# An antibody Fv against an HMA domain-containing protein

A lysine on one helix of the target, an HMA domain-containing protein, sits where the two chains of an antibody Fv meet. Each chain offers it an aspartate.

Target sequence: MKKIKLLIDGMHCASCASNIERSVRKVPGVKEVSVSLMLKKGTVEAEDSVTPEELKKAVLRAGYKASVE

Starting Fv: VH: QVQLLESGGKLVKPGGSLRLSCAASGFTFSDYYMIWIRQAPGKGLEWISYISPIKGRAIYADSLMGRFTISRDNAKNSLYLQMNSLRTEDTAVYYCARDGFILTPGGNLVYTFDHWGQGTLVTVSS VL: DIVMTQSPLSLPVTPGEPASISCRSSQSLLDKDGVSELEWYLQKPGQSPQLLIYLASNRLSGVPDRFSGSGSGTDFTLKISRVEAEDAGVYYCMQDLKFPFTFGGGTKVEIK

The two are predicted to dock like this:
Amino acid sequence: MKKIKLLIDGMHCASCASNIERSVRKVPGVKEVSVSLMLKKGTVEAEDSVTPEELKKAVLRAGYKASVE
Amino acid sequence: QVQLLESGGKLVKPGGSLRLSCAASGFTFSDYYMIWIRQAPGKGLEWISYISPIKGRAIYADSLMGRFTISRDNAKNSLYLQMNSLRTEDTAVYYCARDGFILTPGGNLVYTFDHWGQGTLVTVSS
Amino acid sequence: DIVMTQSPLSLPVTPGEPASISCRSSQSLLDKDGVSELEWYLQKPGQSPQLLIYLASNRLSGVPDRFSGSGSGTDFTLKISRVEAEDAGVYYCMQDLKFPFTFGGGTKVEIK
């Protein structure tokens, strides 16, 4: 288990955070995801095999850009 | 136009092996999670497996007992299901599907099985 | 695994009359935002399943307004206000909150 922190660009509404969380939750091996609109950050708890690249792609699928802290 | 076309279904004896293919077109295949679902004759739908577009990471239904392997070849726009140690209860129509998304008027994204192939029949019988 | 239970198994309906289909989950389908991760599909004879309702109550674009979904948590209902001949087929609920994704057993709607 590891925690990955993401910086997320382009969020302006509550549905933005929810959309990102729904996309990340479908990544195999993700256990928990929490996205803060106010902080423009995401925290992901996941199995060690989950890569930052998978998470960034999941955020892109929701329509936003992410980088790893 | 999104298209998914399964192939490879045939009659196989118990204990045998079979590989199914799903040819994808009309979308950027490498961007999508892909799914196999099956339906035994006269029965309901059963999710089998789900595969990530990155590194081919996969999850399976426990009922498969490790006998099936999902894989993909993004260069060929193809999804595969390798089935080993086949049993009579594996007799079903096998569908591939795409885990796509729907943008609602309220701004929510819904991730759901938005396109399905026509299915390919696998019969496991002596 | 989340078990999805549908009732009835078979539902013969006279055209123009309402139909109601129940789906129950063994665990709550609410995500952390309070949204139920439940979908309804229709499989018409000889066809692949097609999506009707997403997130319990939202109609997919192009689905007639005679279809409505309701419920939350563990108990869900699909209603057809006036059944038409084209509505015949098997209706499935599905949860995609947790792996493994699971379907209900199906409800066959037959036109009498």
């Amino acid at each position: 288990m590891k925690k990955i922190k993401l910086l997320i660009d382009g969020m302006h509404c509550a549905s933005c955070a929810s959309n990102i969380e729904r996309s990340v939750r479908k990544v195999p091996g993700v256990k928990e995801v929490s996205v803060s609109l106010m902080l423009k950050k995401g925290t992901v708890e996941a199995e060690d095999s989950v890569t930052p690249e998978e998470l960034k792609k999941a955020v892109l699928r929701a329509g936003y850009k992410a980088s790893v802290e | 136009q999104v298209q998914l076309l399964e192939s490879g279904g045939k009659l196989v004896k118990p204990g045998g092996s079979l590989r199914l293919s799903c040819a994808a077109s009309g979308f950027t295949f490498s961007d999508y999670y892909m799914i196999w679902i099956r339906q035994a004759p006269g029965k309901g739908l059963e999710w089998i497996s789900y595969i990530s577009p990155i590194k081919g990471r996969a999850i399976y239904a426990d009922s498969l007992m490790g006998r099936f392997t999902i894989s993909r070849d993004n260069a060929k726009n193809s999804l595969y299901l390798q089935m080993n140690s086949l049993r009579t209860e594996d007799t079903a129509v096998y569908y591939c599907a795409r885990d796509g998304f729907i943008l609602t008027p309220g701004g929510n994204l819904v991730y759901t099985f938005d396109h399905w192939g026509q299915g390919t029949l696998v019969t496991v019988s002596s | 695994d989340i078990v999805m239970t549908q009732s009835p198994l078979s539902l013969p309906v006279t055209p123009g009359e309402p139909a109601s289909i129940s789906c129950r989950s063994s665990q709550s389908l609410l995500d952390k935002d309070g949204v139920s991760e439940l979908e309804w599909y229709l499989q018409k004879p000889g066809q692949s399943p097609q999506l009707l309702i997403y997130l319990a109550s939202n109609r997919l674009s192009g689905v007639p307004d005679r279809f409505s979904g309701s419920g939350s948590g563990t108990d869900f209902t699909l209603k057809i206000s006036r059944v038409e001949a084209e509505d015949a087929g098997v209706y499935y609920c599905m949860q995609d909150l947790k792996f493994p994704f699971t379907f209900g057993g199906g409800t066959k709607v037959e036109i009498k």

That lysine is K26. The same target helix presents R22 and R25 to VL, while VH covers target P28, in the following loop, and a second helix bearing E54, K57 and R61.

Antibody residues carry a VH or VL prefix and are numbered sequentially along each chain; unprefixed residues belong to the target. Every structure here is a model, and every binding outcome a prediction drawn from it rather than a measurement. Each mutant is made from, and compared with, the best design so far, called the parent.

## VH Y33N

VH Y33, in CDR-H1, rests against target V27 and R61. In silico, the asparagine mutant's affinity declines relative to the parent. No reliable pose emerges, so the loss of aromatic packing is only a plausible explanation.

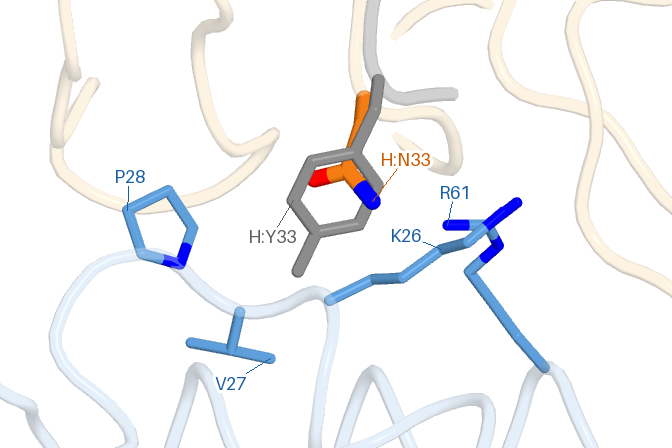
VH Y33N near target K26, V27, P28 and R61, with the old side chain gray, the new one orange and target residues blue. Each close-up shows one of several predicted models, with close polar atoms joined by dashes; the description keeps to bonds found in a majority of the models.

## VL L97W and VL F99H

In CDR-L3, VL L97 makes no lasting contact and VL F99 only grazes K26. In terms of predicted binding, tryptophan and histidine here are an improvement, and the double mutant becomes the parent.

The tryptophan lies against R25. The histidine touches K26 and P28 and hydrogen-bonds to the K26 backbone, while VL K98 gains a salt bridge to E32. Two underused positions now engage the target, which probably outweighs lost VH packing against R61, but neither mutation can be credited alone.

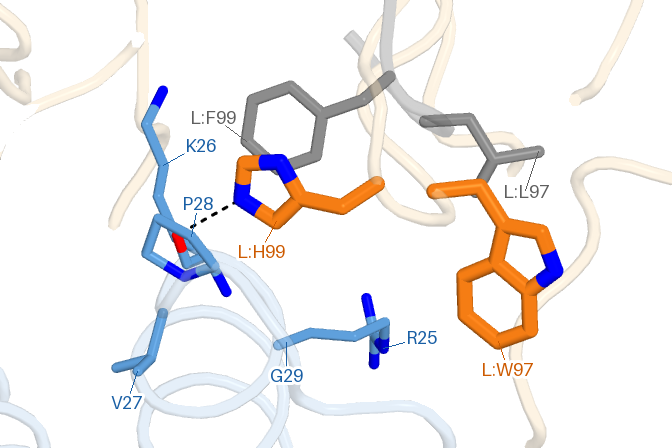
VL L97W and VL F99H beside target residues R25 through G29.

## VH Y50V

VH Y50, in CDR-H2, contacts P28. The valine mutant should bind the target about as well as the parent, which is retained. Valine still reaches P28, suggesting that a small nonpolar group suffices for this contact.

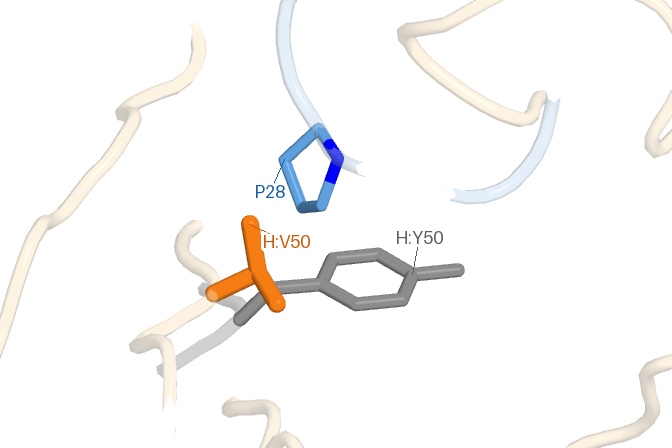
VH Y50V beside target P28.

## VH R57I

VH R57, in CDR-H2, forms a salt bridge with E54, hydrogen-bonds to the P28 backbone and lies against S49 and V50. With isoleucine here, predicted binding suffers. The new side chain touches P28 and E54 but can make neither polar interaction, the likely source of the loss.

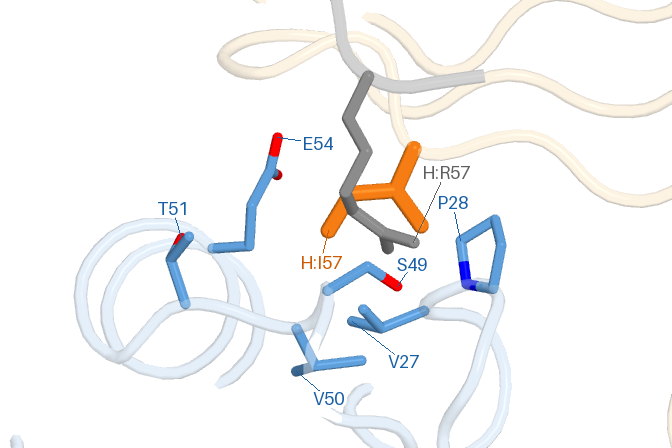
VH R57I among target P28, S49, V50 and E54.

## VH P53E

VH P53, also in CDR-H2, sits against K57. The glutamate mutant's computed affinity falls below the parent's. Glutamate touches K57 without forming a salt bridge, while VH D31 loses its own bridge to K57 and VH S52 its hydrogen bond to E54. Proline may help by holding the loop in shape.

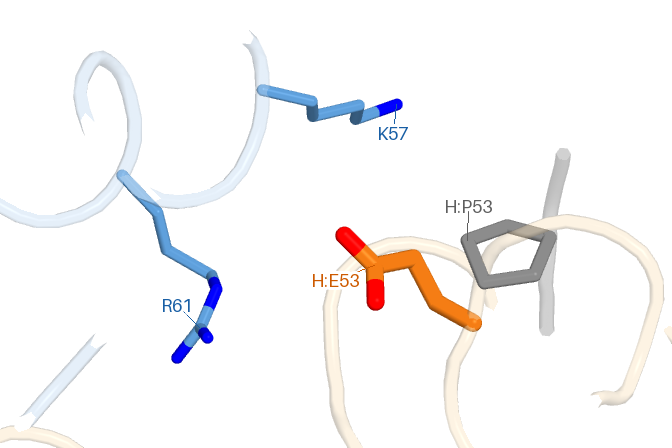
VH P53E near target K57 and R61.

## VH R57Y

Tyrosine replaces VH R57, the arginine linking E54 to the P28 backbone. For predicted binding, this is a large step backward. The complex cannot be modelled with confidence, but a rigid, neutral ring is presumably a poor substitute for a flexible cation beside E54.

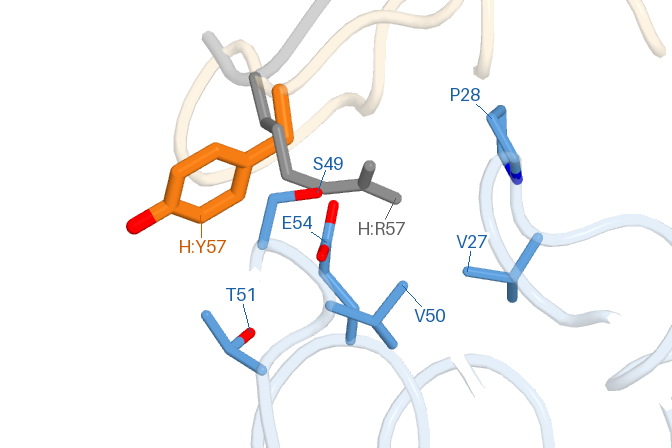
VH R57Y with target P28, S49, V50 and E54.

## VH Y32R and VH R57K

VH Y32, in CDR-H1, only brushes R61 and becomes arginine, while VH R57, the partner of E54 and P28, becomes lysine. This mutant should bind less avidly than the parent.

The new arginine finds no steady partner. The lysine hydrogen-bonds to S49 but holds neither E54 nor P28. Positive charge alone seems insufficient there, although the two mutations' effects cannot be separated.

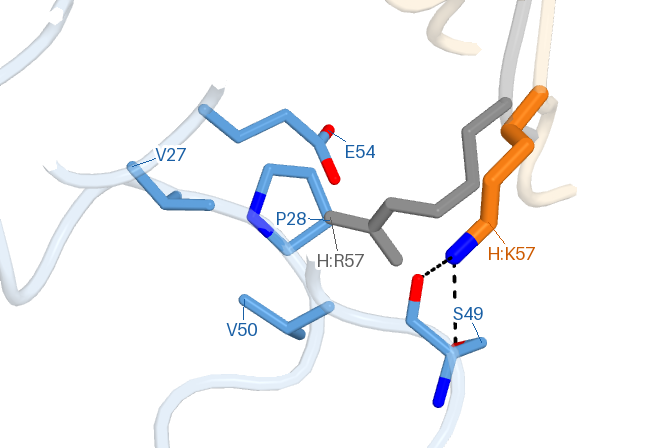
VH R57K near target P28, S49 and E54.

## VL D33F

VL D33, in CDR-L1, hydrogen-bonds to S18. With phenylalanine in its place, modelled binding improves, and this mutant becomes the parent.

The ring spreads across A14, A17, S18 and E21. Small side chains leave this part of the helix open to a flat hydrophobic group, and covering it apparently repays the lost hydrogen bond. Removing a negative charge near E21 may also help.

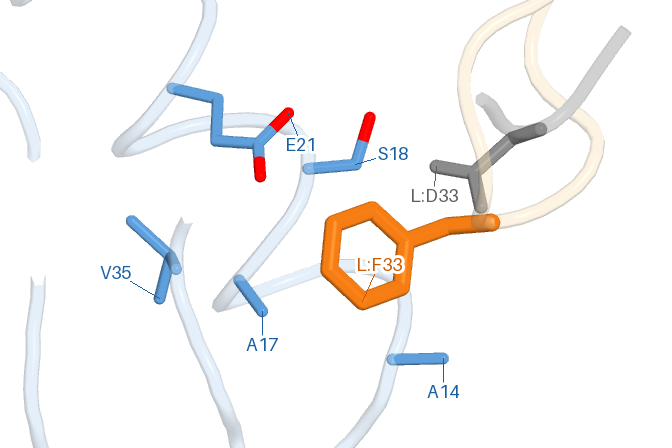
VL D33F beside target A14, A17, S18 and E21.

## VH Y111W

VH Y111, in CDR-H3, leans on R61 and makes backbone hydrogen bonds to R22 and K26. In silico, affinity declines with tryptophan.

The larger ring touches N19, S23, K26, R61 and A62. However, the backbone bond to R22 disappears, as do that arginine's contacts with VH V110 and VL E39. The extra bulk seems to disturb the network around R22.

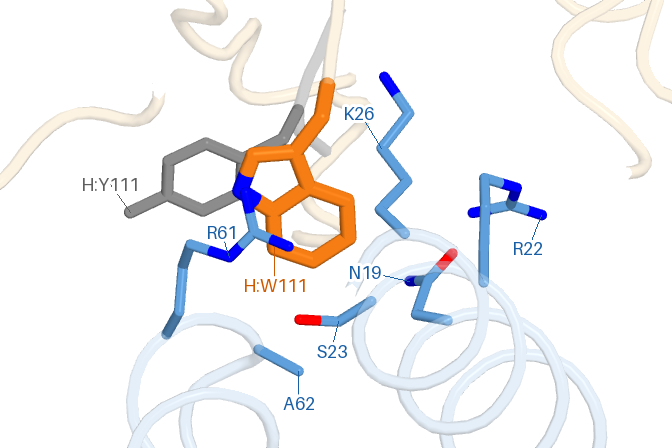
VH Y111W among target N19, R22, S23, K26, R61 and A62.

## VL V35N

VL V35, in CDR-L1, makes only glancing contact with S18. In terms of predicted binding, asparagine is a step backward. It hydrogen-bonds to S18, but VL D31 loses its bond to that serine, and CDR-H3 contacts shift around N19 and R22. The new bond probably just replaces an old one, at the cost of desolvating an amide.

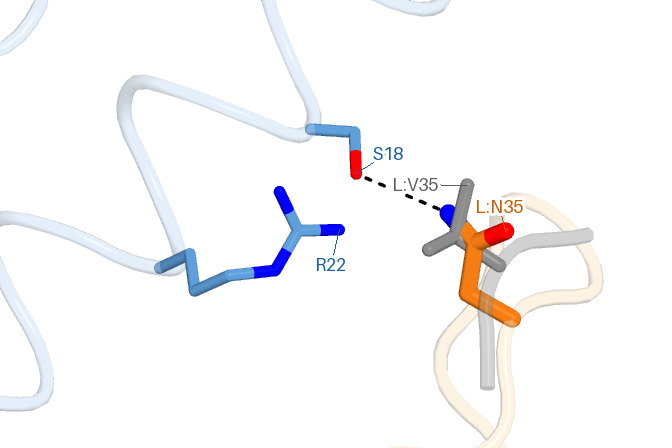
VL V35N near target S18 and R22.

## VH S52K

VH S52, in CDR-H2, is tucked against P28. The lysine mutant should bind far less avidly than the parent. There is no dependable pose to inspect, but a long side chain may simply not fit, even with acidic E54 nearby.

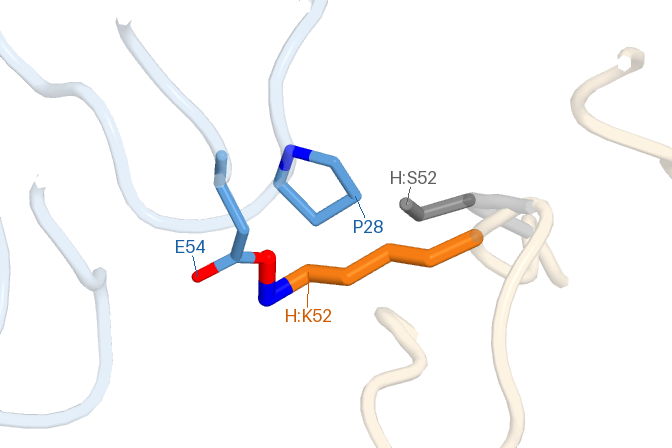
VH S52K with target P28 and E54.

## VH D99E and VH L109I

In CDR-H3, VH D99 forms salt bridges with K26 and R61, and the backbone of VH L109 bonds to N19. When they become glutamate and isoleucine, predicted binding suffers.

The isoleucine adds packing against N19 and A62 and a backbone bond to R22, but the glutamate loses both bridges. The lost ion pairs are the likelier cause, though neither mutation is tested alone.

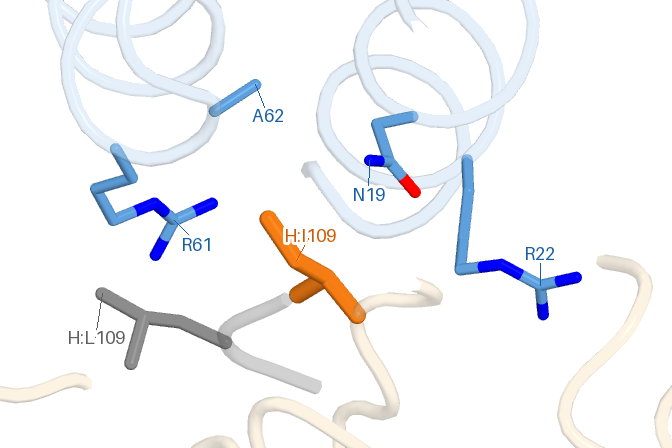
VH L109I near target N19, R22, R61 and A62, with the old binder laid onto the new pose.

## VL E39D

VL E39, in CDR-L1, forms a salt bridge with R22. The aspartate mutant's computed affinity drops relative to the parent. Shorter by one methylene, it makes no steady target contact, which suggests that the charge needs glutamate's reach.

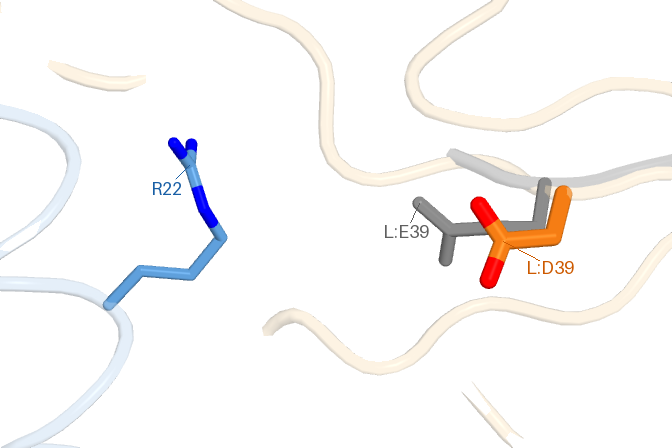
VL E39D near target R22.

## VH D99E and VL W97N

Glutamate again replaces VH D99, the partner of K26 and R61, while asparagine replaces VL W97, which lies against R25. For predicted binding, the pair is a large step backward.

The glutamate merely skims both basic residues, and the asparagine trades packing on R25 for a backbone hydrogen bond. Weakening two neighbouring anchors at once may explain the size of the loss.

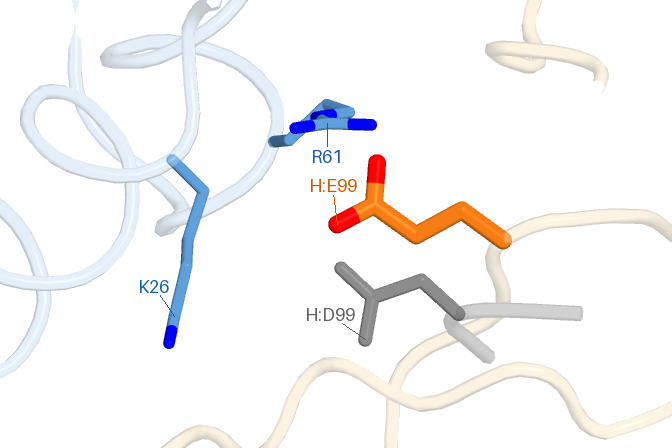
VH D99E near target K26 and R61.

## VH T112W and VL E37S

VH T112, in CDR-H3, lightly touches R22 and K26, and VL E37, in CDR-L1, forms salt bridges with R22 and R25. With tryptophan and serine in their respective places, the mutant should bind much as the parent does, and it is not carried forward.

The tryptophan has no stable contact, and the serine gives up both bridges. Gains elsewhere, at N19, K26 and R61, may compensate, but the contacts do not clearly explain the tie.

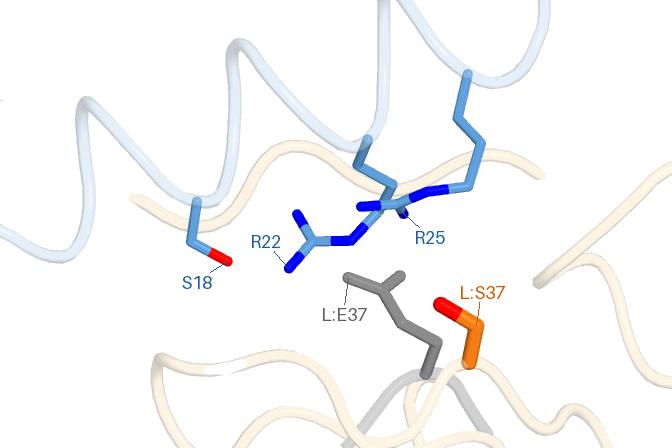
VL E37S near target S18, R22 and R25.

## VH F101E

VH F101, in CDR-H3, has no steady target contact in the parent. With glutamate here, predicted binding improves, and the mutant becomes the parent. The glutamate makes no steady contact either, so direct interactions do not explain the gain. Longer-range attraction to this basic site is one possibility.

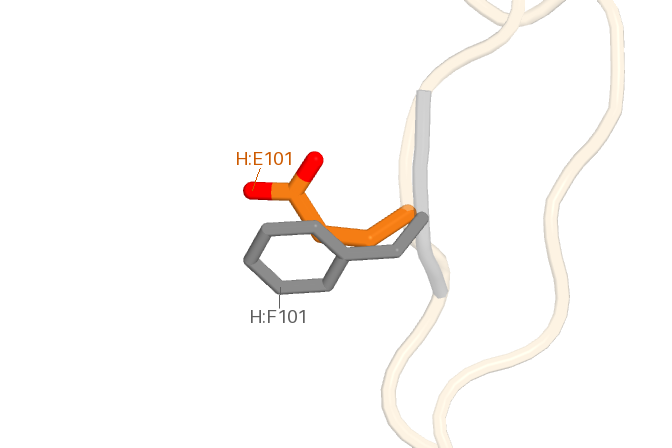
VH F101E, with no target residue close enough to be drawn.

## VH I54V

VH I54, in CDR-H2, rests on E54 and K57. In silico, the valine mutant's affinity is on par with that of the parent, which is kept. Valine retains only the K57 contact, so the extra carbon appears to contribute little.

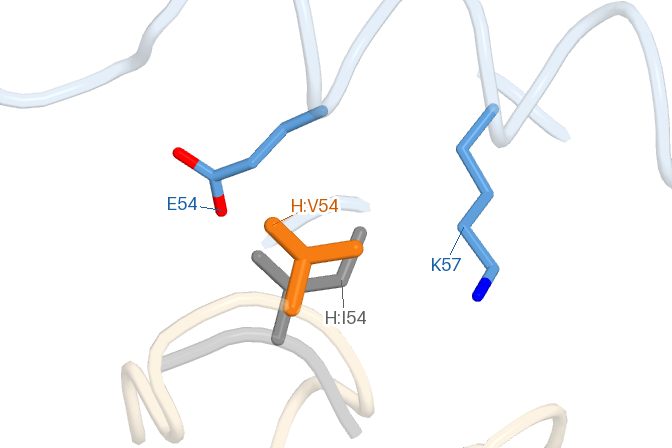
VH I54V beside target E54 and K57.

## The resulting design

The best design carries VL L97W, VL F99H, VL D33F and VH F101E. It is predicted to bind far better than the starting Fv, with moderate confidence in the modelled interface.

Final Fv: VH: QVQLLESGGKLVKPGGSLRLSCAASGFTFSDYYMIWIRQAPGKGLEWISYISPIKGRAIYADSLMGRFTISRDNAKNSLYLQMNSLRTEDTAVYYCARDGEILTPGGNLVYTFDHWGQGTLVTVSS VL: DIVMTQSPLSLPVTPGEPASISCRSSQSLLDKFGVSELEWYLQKPGQSPQLLIYLASNRLSGVPDRFSGSGSGTDFTLKISRVEAEDAGVYYCMQDWKHPFTFGGGTKVEIK

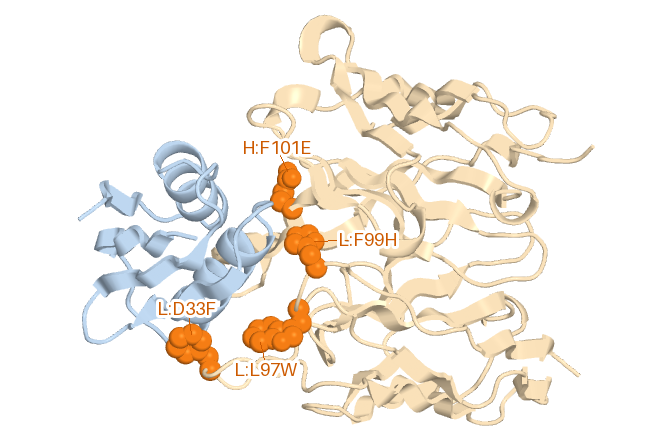
The final complex, with the target pale blue, the binder pale orange and side chains that differ from the start as orange spheres.

## What this target wants

The predictions favor acidic side chains of suitable length around the basic helix: aspartate at VH 99 for K26 and glutamate at VL 39 for R22, with VL D96 bridging both. They also prefer glutamate to phenylalanine at VH 101, outside direct contact.

Around this charged centre they favor rings: phenylalanine at VL 33 over A14 and A17, and the pair VL W97 and VL H99 along R25 and K26. Beside P28 and E54, arginine at VH 57 outperforms every replacement tried, and compact VH S52 and VH P53 are best kept. Valine is tolerated at VH 50 or VH 54.

The models argue against enlarging VH S52 or VH Y111, and against asparagine at VH 33 or VL 35. They also discourage assuming that a like-charged substitute will keep a salt bridge, or that a new contact is worth having when it displaces an existing one.